# Side-chain replacements in a minibinder against a Tritrichomonadida RRM domain-containing protein

Target, an RRM domain-containing protein from Tritrichomonadida: MSFHNDEDWGFYIETPPSLKNSATYNSPCEILNNSPLNLPTYNAPEKLTNPIIVRPDGEAPTDPTEIESRAVNVLNLPKIYDQSNIQEIVNPQSIINTFDYEEDQLHIEFFDIRHAIAFRQFYNNLKFNGQTIEVKFSVPRPVTGSQHPINNGTIVLFHLPPSITNPTLSQYFSQYGEIRQIRGTPQKPTQRFIEYWDTRGSEAAVHAMNGVLMSGSKISIEFSVPGGMRRKAFK

Starting minibinder: MERTARESIEMILRVVRAAKRGDEREARRILREMNEEEAGFLARELKFLLYAGELSDEEYRGLKRMLEIVEEYIEELRR

A model of the two together, with the target as the first chain:
Amino acid sequence: MSFHNDEDWGFYIETPPSLKNSATYNSPCEILNNSPLNLPTYNAPEKLTNPIIVRPDGEAPTDPTEIESRAVNVLNLPKIYDQSNIQEIVNPQSIINTFDYEEDQLHIEFFDIRHAIAFRQFYNNLKFNGQTIEVKFSVPRPVTGSQHPINNGTIVLFHLPPSITNPTLSQYFSQYGEIRQIRGTPQKPTQRFIEYWDTRGSEAAVHAMNGVLMSGSKISIEFSVPGGMRRKAFK
Amino acid sequence: MERTARESIEMILRVVRAAKRGDEREARRILREMNEEEAGFLARELKFLLYAGELSDEEYRGLKRMLEIVEEYIEELRR
């Protein structure tokens, strides 16, 4: 498979659905063309699903120290589960990245954080085999052989055309996977963060778009540290 | 019924396989032998698969139908 065909194309701008001008932050082109200001966060539209639906922002953990993640730890699942049984239970046609099972705890890393959220919602507190199954969010493990940054679904783009808008970026980057969010700061109009729901989307985006020319500028794309307690003061 | 956890999981997986291929009769036959905990686990697995699984249209319809059947069965067990 070739992901390199995109290097030869210029910008293709699919006009997003016309947004009525409103007095909201969603008039981003003016913001990007002016001095740095508060850039609005662009939340990509959420796909509608069937009636048996777990929303990605579904039931939050009650423990304030438990942070939603693409990884979960499962306690009190019967130890007879092995790799084949786990795969069959979760229908693992590409939804589980890795898992390991030791003693009475199973660690599962999903590609898509929404699958981890759904797994926790459906299996946490379920009674089975005389025990109560517990599912807690956990920390994904580092990629072997890769230093940081870890692919957690967020990429950072550098050297973007100064006038690029978040809707335009969404048009270009949604082909690699469903986008959760695009973020930036007014002080850095040539930098953006794109968060995918699925880490395969961020990986595909890096492979396809790192180093392409946008309006004559060669952009750079890297995996980023998720979510921002590190402040935009970044440095 | 006294079953090992392994036997319970095997029953659950047999129902899922039967439901995926549309074999409602086989799935119901196995379901009638399940206790409430087994049926509860099965219901949650069906929900997860319907949400997260990459399913053909046939598989999707089979699993969705089976979830309805399992939920009715659980209500019957609770009286």

All structures and binding effects described here are computed predictions, not measurements.

## Helix 3 and the following loop

The R44N replacement is predicted to boost affinity for the target. In binder helix 3, R44 lies against target F122 and L126 and hydrogen-bonds to the F122 backbone. The shorter, neutral N44 keeps both contacts but lacks the bond in this model, so the local contacts do not explain the gain. This candidate becomes the parent.

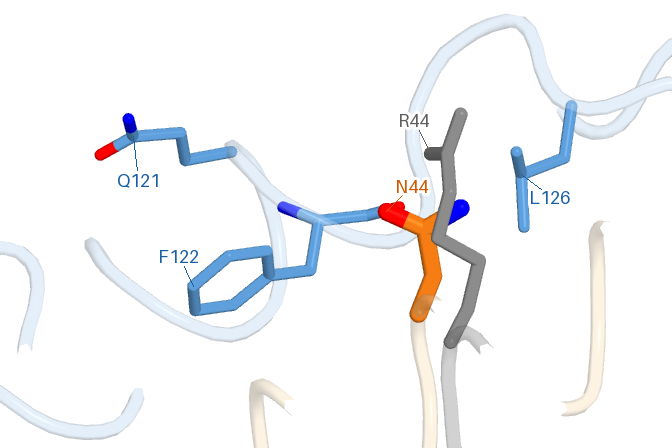
R44N near target Q121, F122 and L126, with the old side chain gray, the new one orange and target residues blue. These views use one predicted model apiece and draw its polar contacts as dashes; some don't hold up in repeat predictions, and the text doesn't count them.

F41L+Y51H yields a far looser predicted binder. In the parent's helix 3, F41 sits among target L77, Y123, F128 and I133, while Y51 meets target I53, V54, H115 and A118. The candidate cannot be placed reliably on the target. Shrinking two aromatic side chains may remove too much nonpolar contact, but their effects cannot be separated. The parent stays.

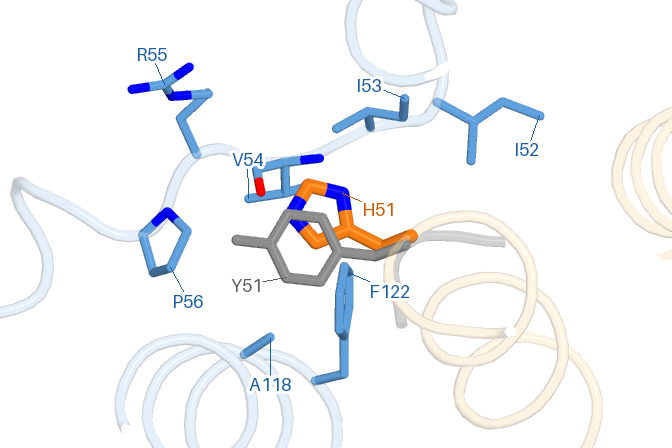
Y51H laid onto the parent's pose, near target I53, V54, A118 and F122.

Once R6N+G53L is made, the modelled interaction is strengthened. In helix 1, R6 has no steady contact, whereas N6 rests against target I80. In the loop after helix 3, G53 only grazes target N91, whereas L53 reaches target V90 and Q93, and binder E54 gains a backbone hydrogen bond to Q93. Added contact at either site could explain the gain, and both replacements enter the parent.

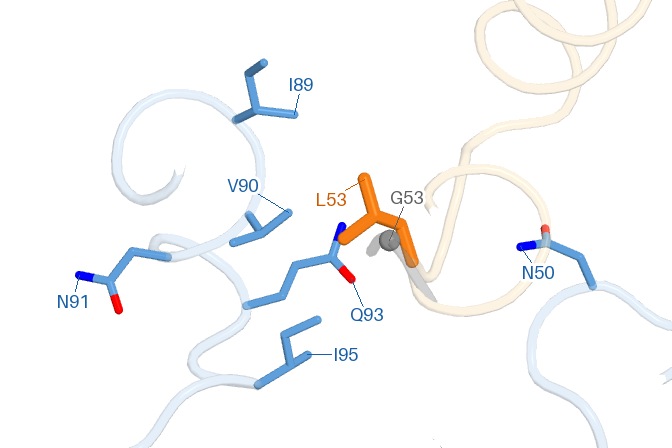
G53L near target V90, N91, Q93 and I95.

Modelling places A52V level with the parent. Near the end of helix 3, A52 touches target H115, and the larger V52 also reaches target I95. The extra nonpolar contact brings no evident benefit, and the parent is retained.

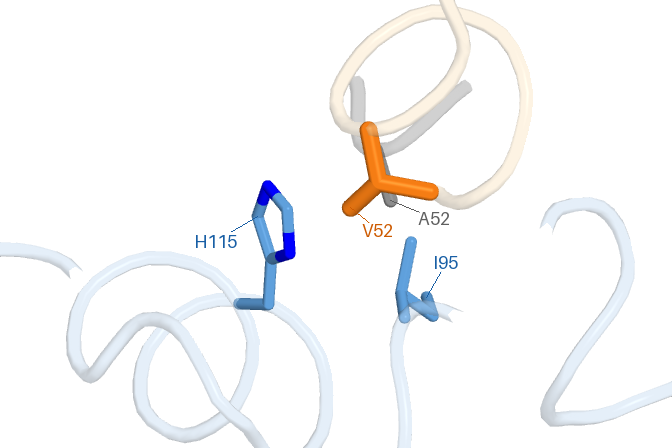
A52V beside target I95 and H115.

With K47Y, predicted binding deteriorates sharply. Both side chains at this helix 3 position contact target F122, but the binder shifts on the target. A rigid ring may fit poorly where a flexible lysine is accommodated, although the shared contact does not establish this. The parent keeps K47.

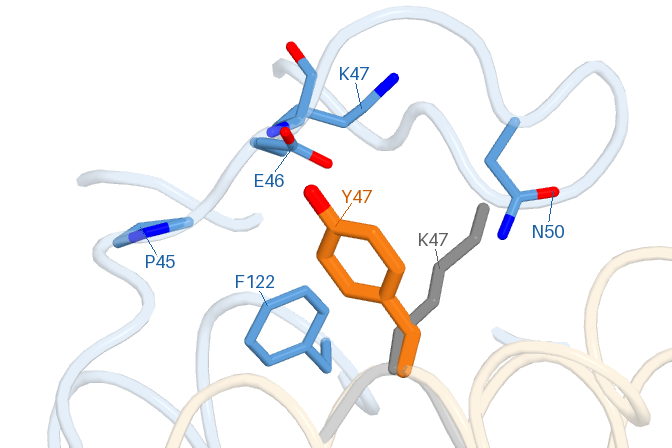
K47Y near target E46, K47, N50 and F122, with the old binder laid onto the new pose.

The R32S+E45T+Y51T+K64A candidate is predicted to bind about as tightly as the parent. Binder positions 32 and 64, in helices 2 and 4, make no steady contact before or after. In helix 3, T45 turns a marginal glutamate contact into a hydrogen bond with target Y123. T51 gives up the tyrosine's contacts with target I53 and R114 and only brushes A118 and F122. The pose shifts, and the salt bridge from binder R17 to target E88 is lost. Gains and losses may cancel, and the parent is unchanged.

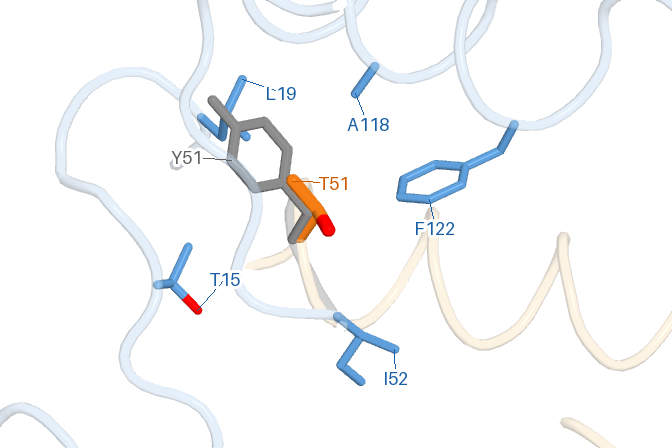
Y51T near target I52, A118 and F122, with the old binder laid onto the new pose.

L53F+L55I compromises predicted affinity. Both positions lie in the loop after helix 3, where residue 55 makes no steady contact in either form. F53 reaches target I95 but abandons the leucine's contacts with V90 and Q93. The ring may suit this site less well, though an indirect effect of I55 is possible. Neither is kept.

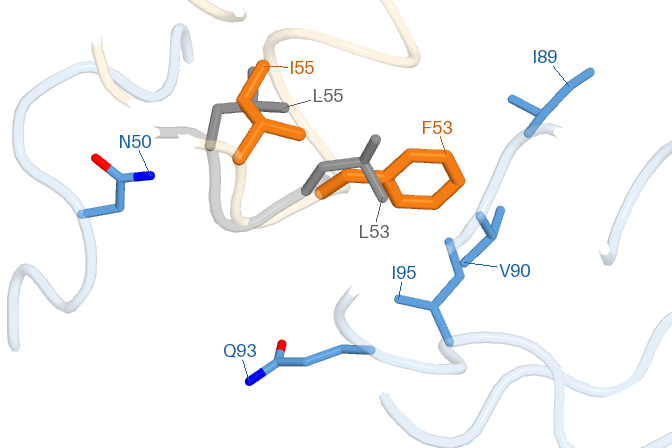
L53F+L55I with target V90, Q93 and I95.

E45T+L49Y+Y51T+A52V, all in helix 3, yields a tighter predicted binder. T45 again hydrogen-bonds to target Y123. Where L49 touches target I89, Y49 hydrogen-bonds to its backbone and lies against target P92. T51 trades the tyrosine's contacts for target F122, and V52 adds a backbone hydrogen bond to target H115. In helix 1, binder N6 gains a bond to the target Y81 backbone, and binder I9 gains target N85 and I86.

The other three replacements have appeared in neutral candidates, which makes L49Y a plausible contributor, since tyrosine offers both a ring and a hydrogen-bonding group. It is not tested alone, however, and all four are carried forward together.

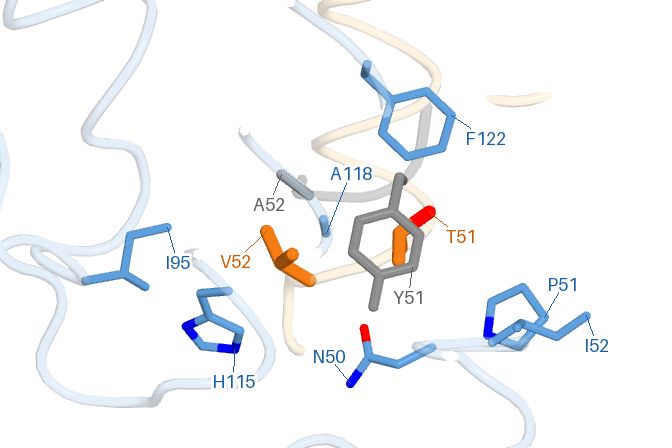
Y51T+A52V near target I95, H115, A118 and F122.

## Helices 1 and 3

Once L13A+E37K+N44Y+T45N is made, the modelled interaction is severely undermined. In helix 1, A13 loses the leucine's contacts with target N85 and E88, keeping I89 and adding I86. In helix 3, E37 contacts target K127 and F128 and hydrogen-bonds to the backbone of N129 and G130, whereas K37 only skims G130. Y44 still meets target F122 and L126 but lacks the bond to the F122 backbone that N44 makes in this parent. N45 keeps the bond to target Y123. Charge reversal beside target K127 is a plausible cause, though it is not isolated. The parent stands.

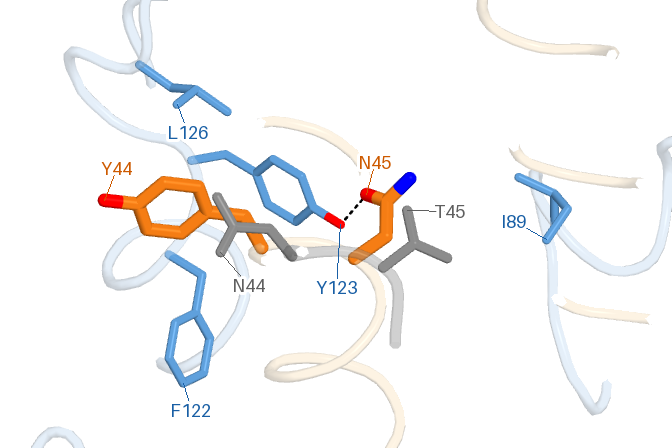
N44Y+T45N with target I89, F122, Y123 and L126.

Modelling places N6A+I9M+L13Y+V52L below the parent. In helix 1, A6 loses the bond to the target Y81 backbone. M9 keeps target I80 and F128 but loses N85, I86 and I89, while Y13 retains only I89. In helix 3, L52 adds target A118 but loses the bond to H115. The pose shifts and binder R17 loses its salt bridge, suggesting a poorer fit along the target helix containing E88. The candidate is dropped.

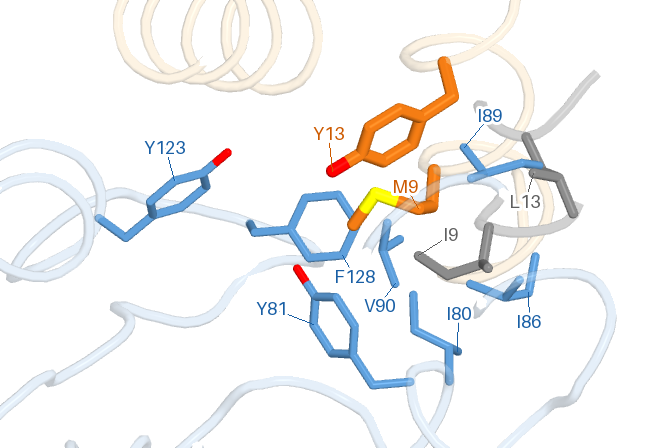
I9M+L13Y near target I80, Y81, I86, I89 and F128.

With N44K, predicted binding holds steady. In helix 3, K44 keeps the contacts with target F122 and L126 without the hydrogen bond to the F122 backbone. That bond therefore seems dispensable, and neither length nor positive charge alone readily explains the earlier gain on removing arginine. N44 remains in the parent.

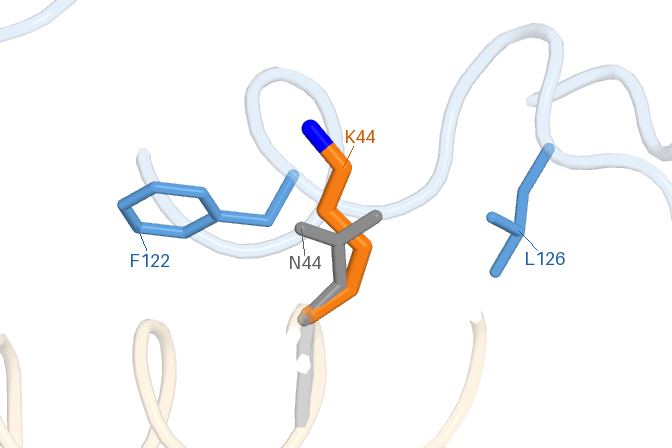
N44K beside target F122 and L126.

## The helix 3 nonpolar contacts and outlying positions

The R3Q+F48L candidate is predicted to bind about as tightly as the parent. Near the binder's N-terminus, Q3 loses a faint contact with target N129. In helix 3, F48 touches target I95, F110, A118, F119, F122 and Y123, whereas L48 keeps only A118, F119 and F122. Those remaining nonpolar contacts may suffice. The parent is retained.

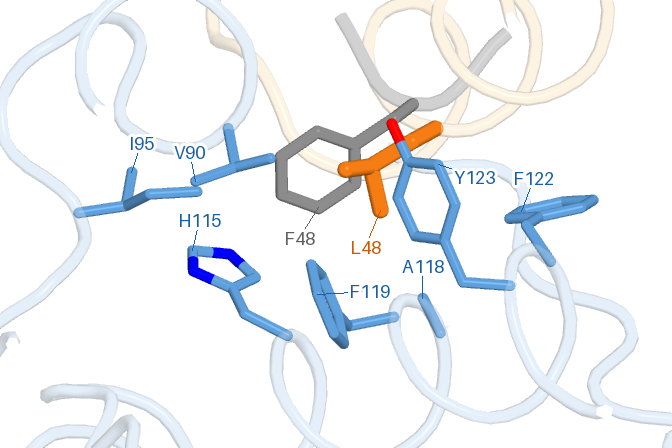
F48L among target I95, A118, F119, F122 and Y123.

E54R leaves predicted affinity about unchanged. Both residues at this loop position hydrogen-bond to target Q93 through the binder's backbone, which probably explains the tolerance of charge reversal. The parent keeps E54.

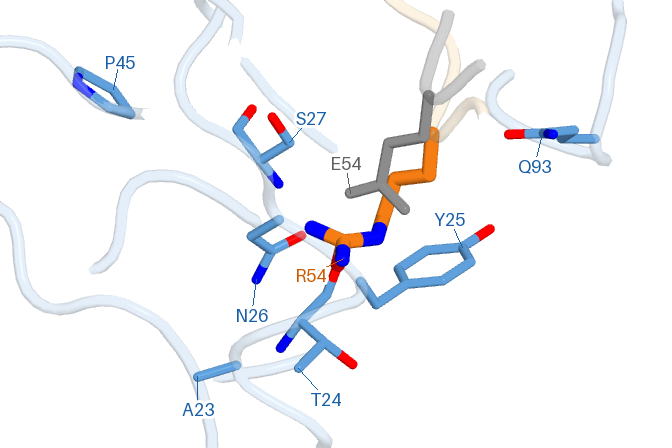
E54R near target Y25, N26, S27 and Q93.

N6Q+F48L yields a predicted binder equivalent to the parent. In helix 1, Q6 keeps the bond to the target Y81 backbone, adds one to the D82 backbone, and exchanges contact with target I80 for D82. L48 shows the same reduced contacts as before. This second neutral result supports leucine as tolerable at position 48, but neither replacement is adopted.

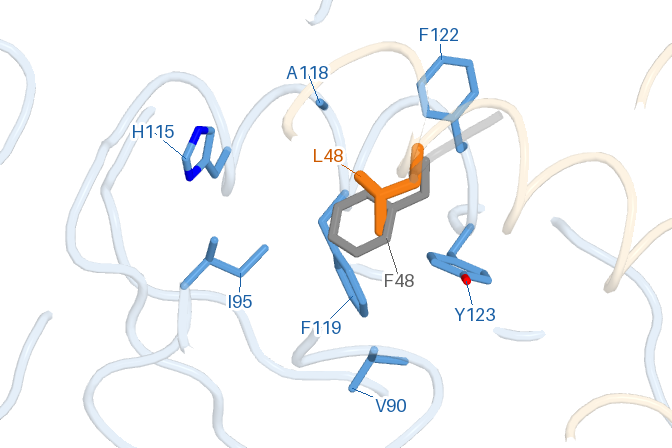
F48L with target V90, I95, A118, F119 and F122.

Once L13K+K20Y+F48L+L50K is made, the modelled interaction is greatly weakened. The binder adopts a different pose. In helix 1, K13 leaves target N85, E88 and I89 for V54, and Y20 moves from the fringe of target E88 and P92 to P56 and D57. In helix 3, L48 now meets target L19 and P51, and K50 grazes target C29 instead of N50 and P51. Because F48L is tolerated elsewhere, the other replacements are likelier causes, perhaps through the charge introduced beside target I89. The parent stays.

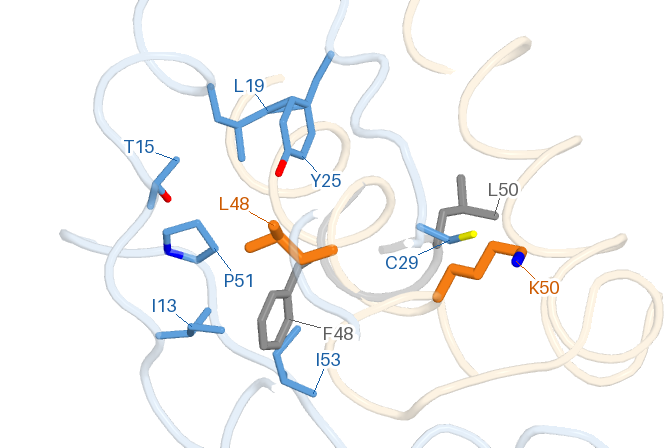
F48L+L50K near target L19, C29 and P51, with the old binder laid onto the new pose.

## The resulting interface

The best design carries R6N+R44N+E45T+L49Y+Y51T+A52V+G53L. It is predicted to bind far better than the starting design, with a confidently modelled interface.

Final sequence: MERTANESIEMILRVVRAAKRGDEREARRILREMNEEEAGFLANTLKFYLTVLELSDEEYRGLKRMLEIVEEYIEELRR

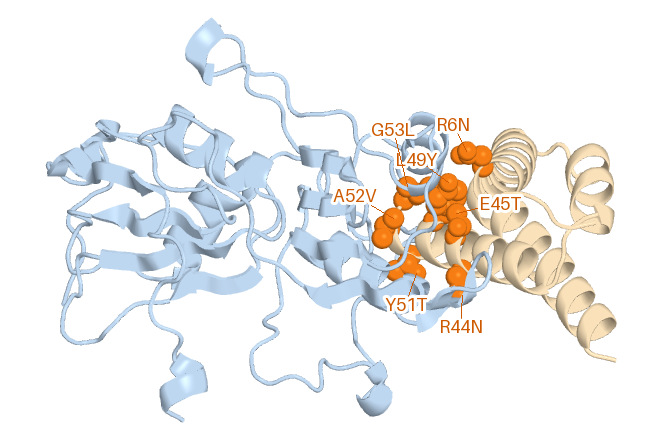
The final complex, with the target pale blue, the binder pale orange and side chains that differ from the start as orange spheres.

The predictions favor a nonpolar core with hydrogen bonds around it. In binder helix 1, I9, I12 and L13 supply aliphatic contact across target I89 and F128, flanked by an amide at position 6 for the target Y81 backbone and by R17 for target E88. In helix 3, F41 lies among target Y123, L126, F128 and I133. Position 48 takes phenylalanine or leucine against target A118, F119 and F122.

Around this core, the favored design has acidic E37 beside target K127, asparagine at 44 (lysine does about as well), and flexible K47 against target F122. It also includes T45 and Y49 as hydrogen-bonding partners for target Y123 and I89, compact T51 and V52, and aliphatic L53. Binder position 54 accepts either charge.

The clearest replacement to avoid is K47Y, with arginine at 44 also disfavored. The predictions further caution against shrinking F41, reversing the charge of E37, replacing I9 or L13, and placing phenylalanine at 53, although each of these is seen only alongside other replacements.